Side-chain swaps in a minibinder against RNA 2',3'-cyclic phosphodiesterase

The target is RNA 2',3'-cyclic phosphodiesterase from Bacteria candidate phyla.

Target sequence: MTSRCFVSIDLPNSVKEYLGRLAHHDIYWIKWANPKNFHITLNFLGELKPERIEEARLVLKQVAALYQPFNIKLAEVEPSRDMLWLLPEDNETLASLQDELKDKLKGARLGKRERRSYMPHILLARSKTGRNMRPVIENFSQKEFVADKINLYESELTPGSATHRLIESFPLA

Starting binder sequence: MTAEEIIRENVRLASEAVKAFRDGDPEAFAALRRVVRTMEENVSEEGQAEFLKRVMEENPDDDEGIEMLAELFG

Structure prediction before any mutation:
């Protein structure tokens, strides 16, 4: 009846594969994210009925039409307590896109109320035991790619797993 | 305690923890991990799925915290 939805920018497969090769699977207390799921989240939409999903699609189409494809540079692996993140360099277009999407979704009564400032990131890993993450990646080379679409996904959450199913891609102008 | 009692208590605790996570409380991660540990040690996989479903239903505005909670299992 309802679908849990979010909006994201996907990484190219070559970048996902590179990031997947950085994992140290022999470290028993670290859970590495599935490379298939690497993405940069723009907005969470929560549980939506089909008619609300259609409204979200219209908003995403409108917002995508306002932006040209743009470059994202993935610059820094950041250990932070229980999490290991990959952060893009500061990117004014990415921030503007996220803010415009947030405003348009809010105007349509979609999307979640704003939390703290948007901080784009990719989740690489997290601790299984609560042990603080350390700089476990030694050989990260900076990667960059052209973001040329935003994606609407449905997710299904089960203990230990998230499965993402693409609903629609919205090309940038 | 029965499985249902454990689930009910931990839905309450998880709900507090996801709200704390939204608020930036530095203890929120530890609270989420304790709930997951309790559920894994005392409740079947089917009960764990029911627990997660209830937390999602009771906390519709806490997507990030709920996603974190789900990922902490296993």
């Amino acid at each position: 009846m309802t679908s849990r939805c979010f909006v994201s920018i996907d990484l190219p497969n070559s970048v996902k594969e590179y990031l997947g090769r950085l994992a140290h699977h022999d470290i028993y207390w670290i859970k590495w994210a599935n490379p298939k799921n690497f993405h940069i989240t723009l907005n969470f939409l929560g549980e939506l009925k089909p008619e609300r999903i259609e409204e979200a699609r219209l908003v995403l189409k409108q917002v995508a039409a306002l932006y040209q494809p743009f470059n994202i540079k993935l610059a820094e692996v950041e250990p932070s307590r229980d999490m290991l993140w990959l952060l893009p360099e500061d990117n004014e277009t990415l921030a503007s896109l996220q803010d415009e999407l947030k405003d348009k979704l809010k105007g349509a009564r979609l999307g979640k109320r704003e939390r703290r400032s948007y901080m784009p990131h990719i989740l690489l890993a997290r601790s299984k035991t609560g042990r603080n993450m350390r700089p476990v990646i030694e050989n990260f080379s900076q990667k960059e790619f052209v973001a040329d679409k935003i994606n609407l996904y449905e997710s299904e959450l089960t203990p230990g797993s998230a499965t993402h199913r693409l609903i629609e891609s919205f090309p940038l102008a | 305690m029965t499985a249902e009692e454990i689930i009910r208590e931990n839905v309450r605790l998880a709900s507090e923890a996801v709200k704390a996570f939204r608020d930036g409380d530095p203890e929120a991660f530890a609270a989420l991990r304790r709930v997951v540990r309790t559920m894994e040690e005392n409740v079947s996989e089917e009960g764990q799925a029911e627990f997660l479903k209830r937390v999602m239903e009771e906390n519709p505005d806490d997507d990030e915290g709920i996603e974190m909670l789900a990922e902490l299992f296993g």

All structures and binding outcomes described here are computed, not measured.

Variant 1. L72→V/F73→V alters the binder's tail, where L72 grazes target R126 and S127, and F73 rests on target P159 and hydrogen-bonds through its backbone to target K31. Predicted binding is lower, and the starting design stays. The complex cannot be placed with confidence. Losing the ring against proline may matter, but neither swap is isolated.

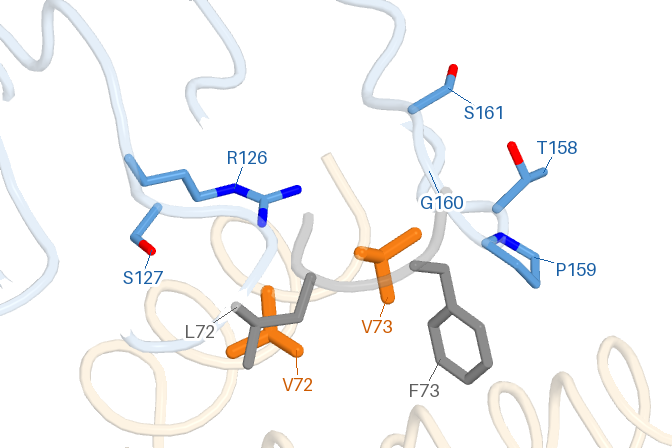
L72→V/F73→V overlaid on the earlier pose near target R126, S127 and P159, with old side chains gray, new ones orange and target residues blue. Here and below, any dashes link polar atoms that lie close in one sampled model; the text counts only contacts that most of the models share.

Variant 2. L72→D replaces the same lightly engaged leucine at the end of helix 4. The binder is predicted to interact more strongly than the starting design, and the swap is kept. D72 forms a salt bridge with target R126, while binder E67 and E71 gain contact with target A162. A polar group probably suits this charged neighborhood better than leucine.

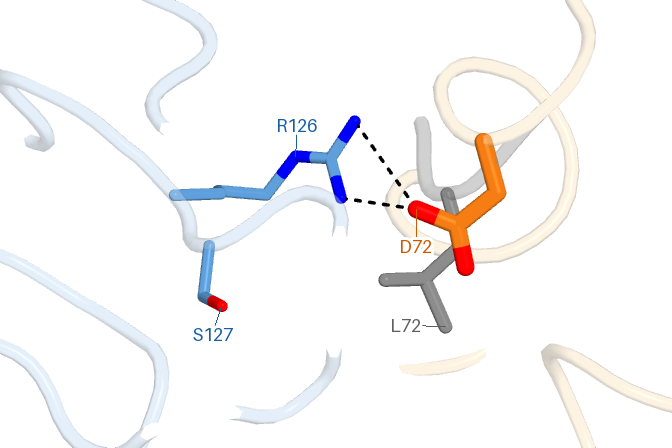
L72→D beside target R126 and S127.

Variant 3. D62→E/E71→L changes a loop residue that skims target R4 and F44, and a helix 4 residue that pairs with target R126, touches A162 and makes backbone hydrogen bonds to K31 and R126. The modelled complex is tighter than that of the best design so far, and both swaps are kept. The E62 backbone bonds to target R4, and L71 lies against target S161. With binder D72 already engaging R126, a second acid may be dispensable, although either swap could supply the gain.

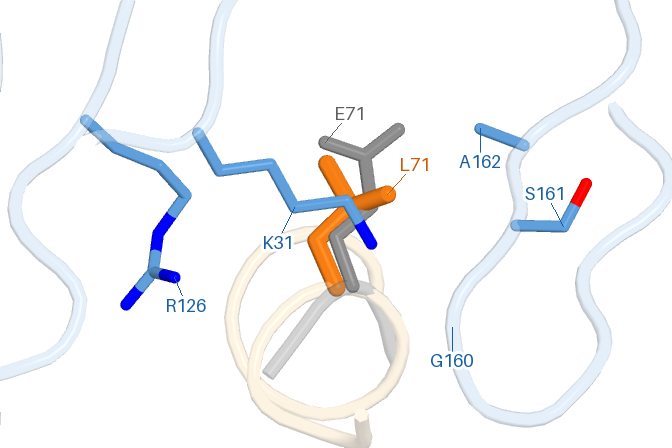
E71→L among target K31, R126, S161 and A162.

Variant 4. M56→F replaces a helix 3 methionine that leans on target L157. The prediction is a large loss for binding, and M56 stays. No reliable pose emerges. A rigid ring may not fit where a flexible, unbranched chain does.

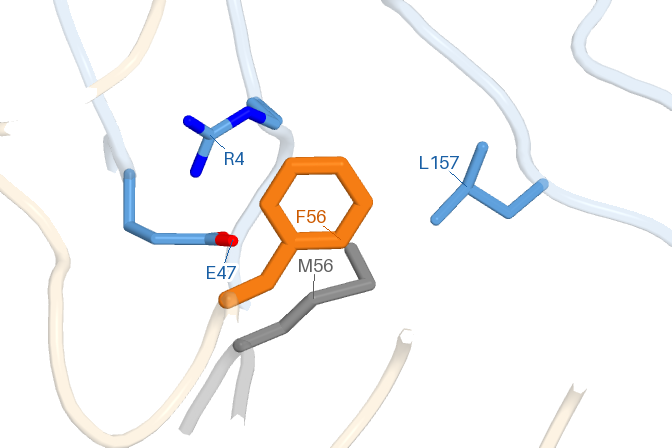
M56→F near target R4, E47 and L157.

Variant 5. F29→L/E62→M changes a helix 2 ring lying across target R81, D82 and M83, and the loop residue whose backbone bonds to target R4. Computed binding is much lower, and the pair is dropped. The binder's placement is uncertain, so contacts cannot explain the result. Removing an acid near the target's arginine is one possible cause.

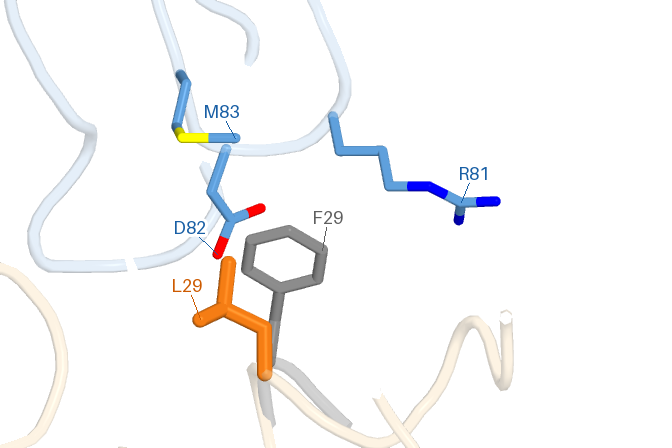
F29→L overlaid on the earlier pose beside target R81, D82 and M83.

Variant 6. L52→M/L71→D replaces a helix 3 leucine covering target L157, T158 and P159, and the leucine against target S161. The predicted interaction is far weaker than that of the best design so far, and neither swap is kept. M52 retains the same partners, and D71 meets target G160 and forms a salt bridge with K31, but binder M56 leaves target L157. The new ion pair may be poor compensation for disturbed nonpolar packing.

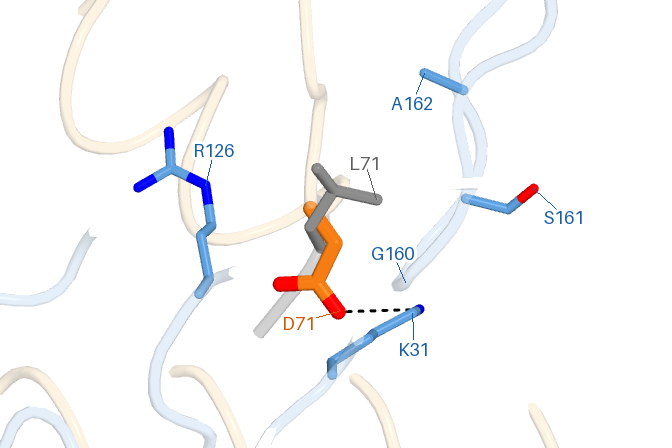
L71→D among target K31, R126, G160 and S161.

Variant 7. F29→G/I66→V removes the ring on target R81, D82 and M83 and shortens a helix 4 residue that brushes target R4 and L157. The complex is predicted to be tighter, and this becomes the best design so far. G29 only grazes target D82, and V66 keeps its light contacts. Elsewhere, binder D61 packs against target K112 and E67 hydrogen-bonds to target H164. Less bulk may let helix 4 settle, though the swaps cannot be credited separately.

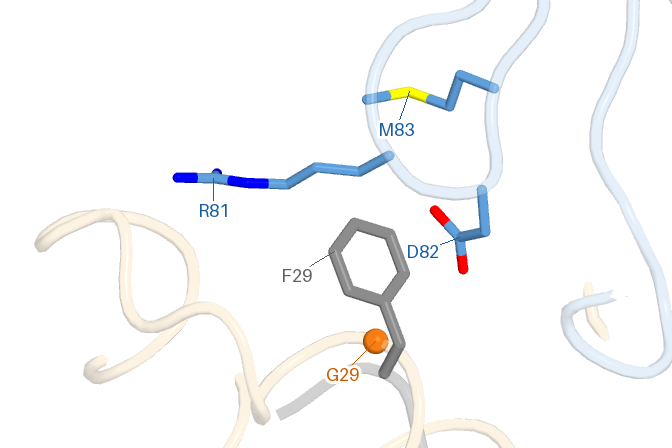
F29→G beside target R81, D82 and M83.

Variant 8. G29→K/M68→Q changes the glycine near target D82 and a helix 4 methionine packed against target L123 and R126. This is a large predicted loss, and both are discarded. K29 forms a salt bridge with target D82 and Q68 hydrogen-bonds to target R126, but the packing at position 68 goes, as does the backbone bond from binder M56 to target R4. The added polar contacts seemingly cannot replace these.

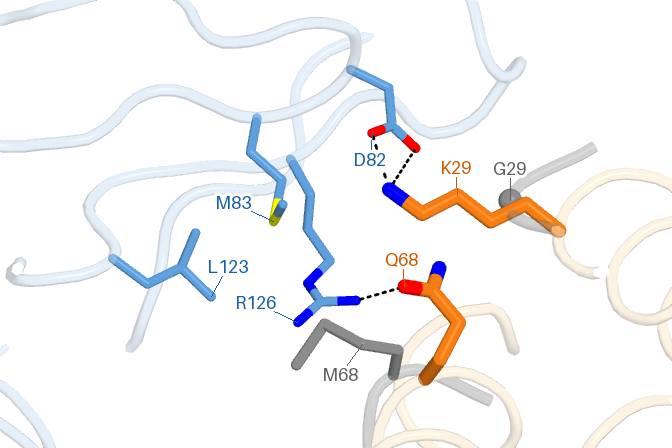
G29→K/M68→Q near target D82, M83, L123 and R126.

Variant 9. E67→D/G74→P shortens the helix 4 glutamate that lies on target L157 and A162 and bonds to H164, and stiffens the binder's last residue, which skims target K128. Predicted binding falls sharply, and the pair is rejected. No convincing complex is obtained. Aspartate may lack the necessary reach, or proline may distort the tail.

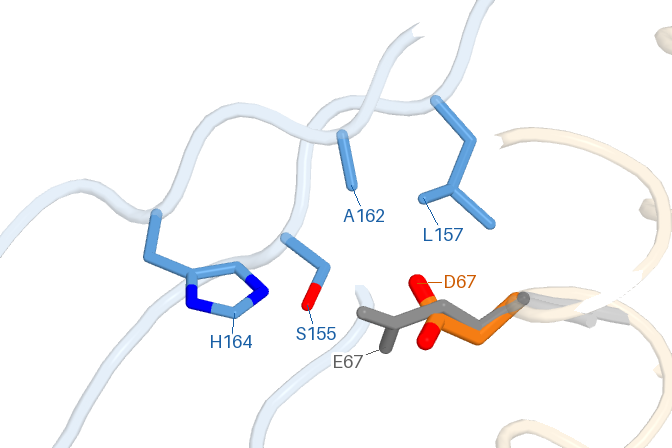
E67→D overlaid on the earlier pose near target L157, A162 and H164.

Variant 10. F51→Q/D72→S changes a helix 3 residue with no consistent target contact and the aspartate paired with target R126. The modelled interaction is weaker, and the best design so far stands. S72 hydrogen-bonds to R126, and Q51 remains without a steady partner. Binder R33 trades its salt bridge with target D82 for bonds to the target backbone, and binder L52 leaves target L157. Losing F51 may loosen the binder's own packing, so serine is not necessarily responsible.

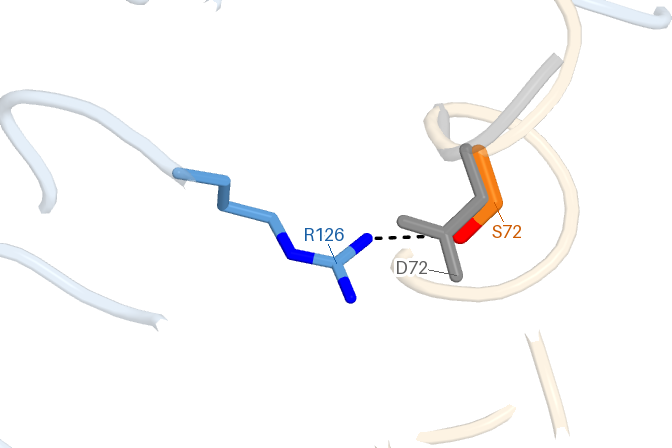
D72→S beside target R126.

Variant 11. E64→D/E67→H changes two helix 4 glutamates: the first touches target F44 and pairs with R116, and the second contacts target L157, A162 and H164. The complex is expected to bind far less tightly, and both glutamates stay. Its geometry is unresolved. Together with variant 9, this suggests that glutamate's combination of length and charge matters here, though neither test isolates it.

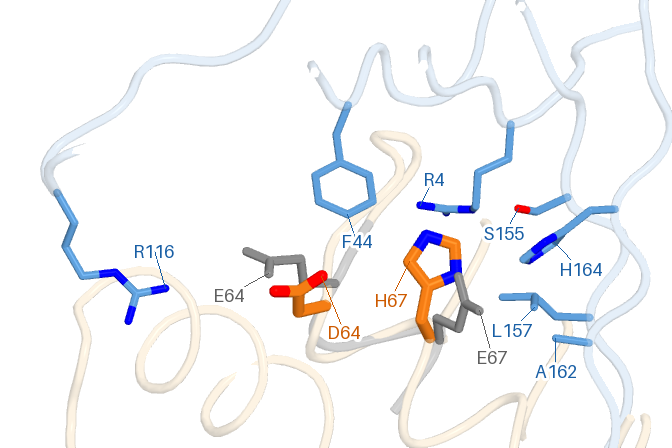
E64→D/E67→H overlaid on the earlier pose near target F44, R116, L157 and H164.

Variant 12. A70→R replaces a helix 4 alanine that sits against target L157 and shares a backbone hydrogen bond with G160. The computed result is a large loss, and alanine is retained. The binder finds no dependable position. An approach close enough for the backbones to bond probably leaves no room for arginine.

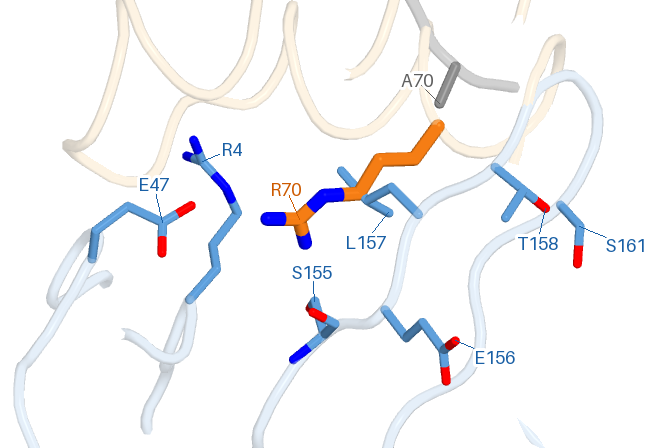
A70→R overlaid on the earlier pose near target L157, T158 and S161.

Variant 13. Q48→R/L71→W changes a helix 3 residue that brushes target P159 and the leucine now on target S161 and A162. Predicted binding is lower, and the pair is set aside. R48 stays peripheral, while W71 spreads over target K31, W32, A33, L123, A125 and R126. However, binder E67 loses target A162 and H164, and binder A49 loses P159. The large ring may gain its contacts by displacing its neighbors.

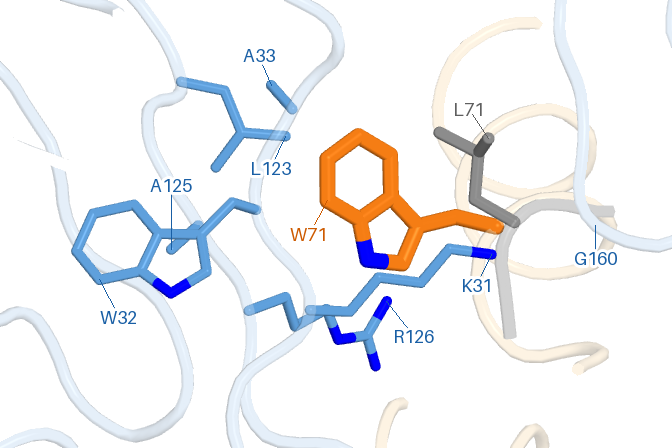
L71→W among target K31, W32, A33, L123, A125 and R126.

Variant 14. P60→M/F73→E replaces a loop proline that packs against target E47 and bonds to its backbone, and the phenylalanine that contacts target P159 and K31. The interaction is predicted to be far weaker, and neither swap is carried forward. As in variant 1, which also removes F73, the pose is uncertain. This hints that the ring matters, but a more flexible loop could also contribute.

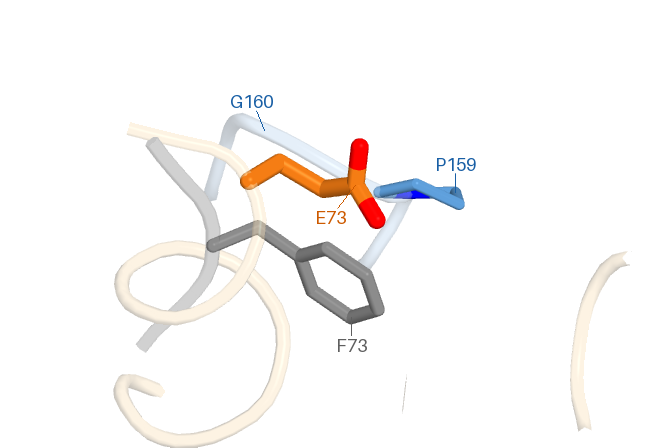
F73→E near target P159 and G160.

Variant 15. D23→Q/M56→Q changes a helix 1 residue with no lasting target contact, and the methionine that touches target L157 and bonds through its backbone to R4. The modelled complex is tighter, and both swaps join the best design so far. Q23 has no regular partner, and Q56 preserves the methionine's contacts. Binder P60 gains a backbone bond to target R4, V66 packs against target L157, and D63 takes over from D61 in pairing with target K112. Glutamine may offer methionine's slender shape with a polar tip better suited to the nearby charges, though its share of the gain is unknown.

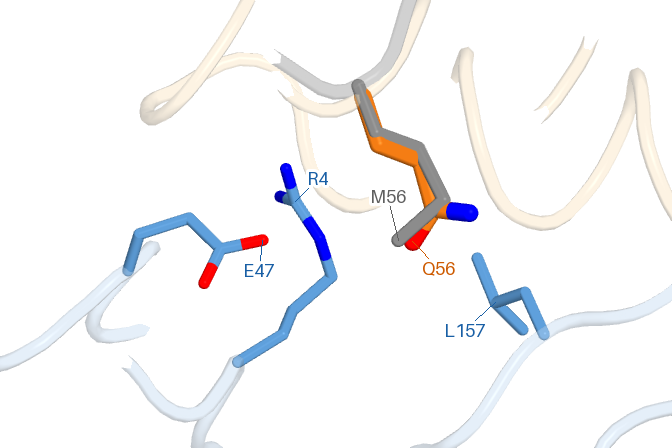
M56→Q near target R4, E47 and L157.

Variant 16. D63→G removes a helix 4 aspartate that forms salt bridges with target R4 and K112, touches F44 and bonds to the G46 backbone. This is a large predicted loss, and D63 stays. G63 makes only a backbone bond to R4, and binder Q56, N59 and P60 lose theirs. The aspartate probably holds this arginine in place for the surrounding backbone.

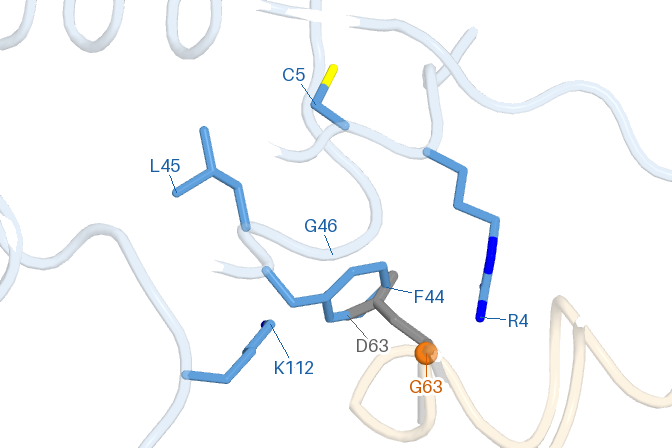
D63→G among target R4, F44, G46 and K112.

Variant 17. D72→T replaces the aspartate paired with target R126. Predicted binding is about steady, and D72 is retained. T72 makes only glancing contact with R126, so the salt bridge appears dispensable. The gain in variant 2 may owe more to replacing leucine with a small polar residue than to charge.

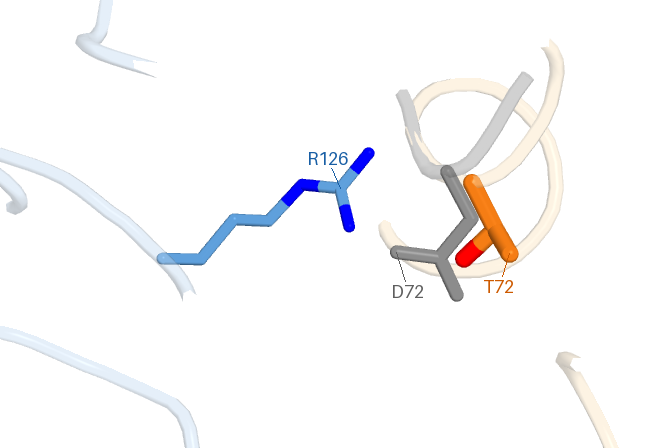
D72→T beside target R126.

Variant 18. P60→K/D63→G changes the proline contacting target E47 and R4, and the aspartate bridging target R4 and K112. The computed interaction is weaker, and the pair is dropped. K60 still touches E47 but loses the proline's backbone bonds, G63 bonds to R4 only through its backbone, and binder Q56 and N59 again release R4. Binder D61 now pairs with target K112 and E62 bonds to R4, which may explain why the loss is milder than with D63→G alone.

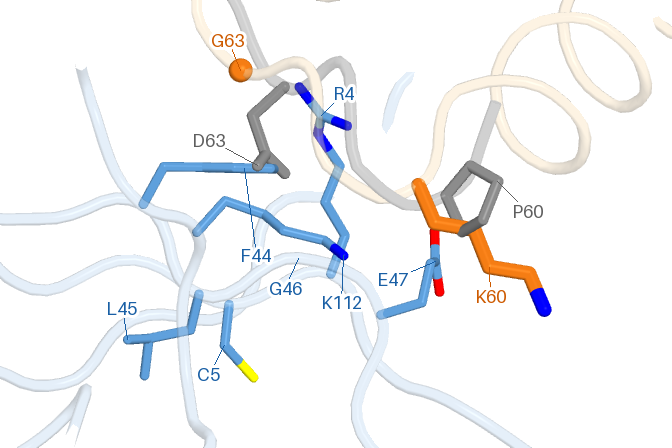
P60→K/D63→G near target R4, F44, E47 and K112.

The best design overall is variant 15, which carries D23→Q/F29→G/M56→Q/D62→E/I66→V/E71→L/L72→D. It is predicted to bind far better than the starting design, with a confidently modelled interface.

Final binder sequence: MTAEEIIRENVRLASEAVKAFRQGDPEAGAALRRVVRTMEENVSEEGQAEFLKRVQEENPDEDEGVEMLALDFG

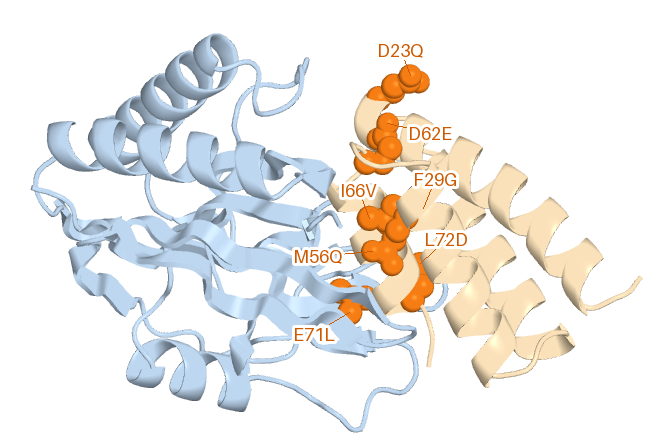
The final complex, with the target pale blue, the binder pale orange and side chains that differ from the start shown as orange spheres.

The predictions favor a binder that engages this target mainly through helix 4, the preceding loop and helix 3. Aspartate at binder position 63 pairs with target R4 and K112, supported by backbone bonds from binder positions 56, 59 and 60. Around target L157 to P159, the preferred binder residues are a small alanine at 70, a slender chain such as glutamine at 56, leucine at 52 and phenylalanine at 73. Glutamates at binder positions 64 and 67 reach target R116 and H164, and methionine at 68 packs against target R126. Binder position 71 fares best with leucine and 29 with glycine, while 72 accepts aspartate or threonine.

The clearest changes to avoid, each tested alone, are glycine at 63, phenylalanine at 56 and arginine at 70; most other preferences rest on paired swaps. The predictions also disfavor adding a salt bridge or a large ring at the expense of existing contacts around target R4, L157 and H164.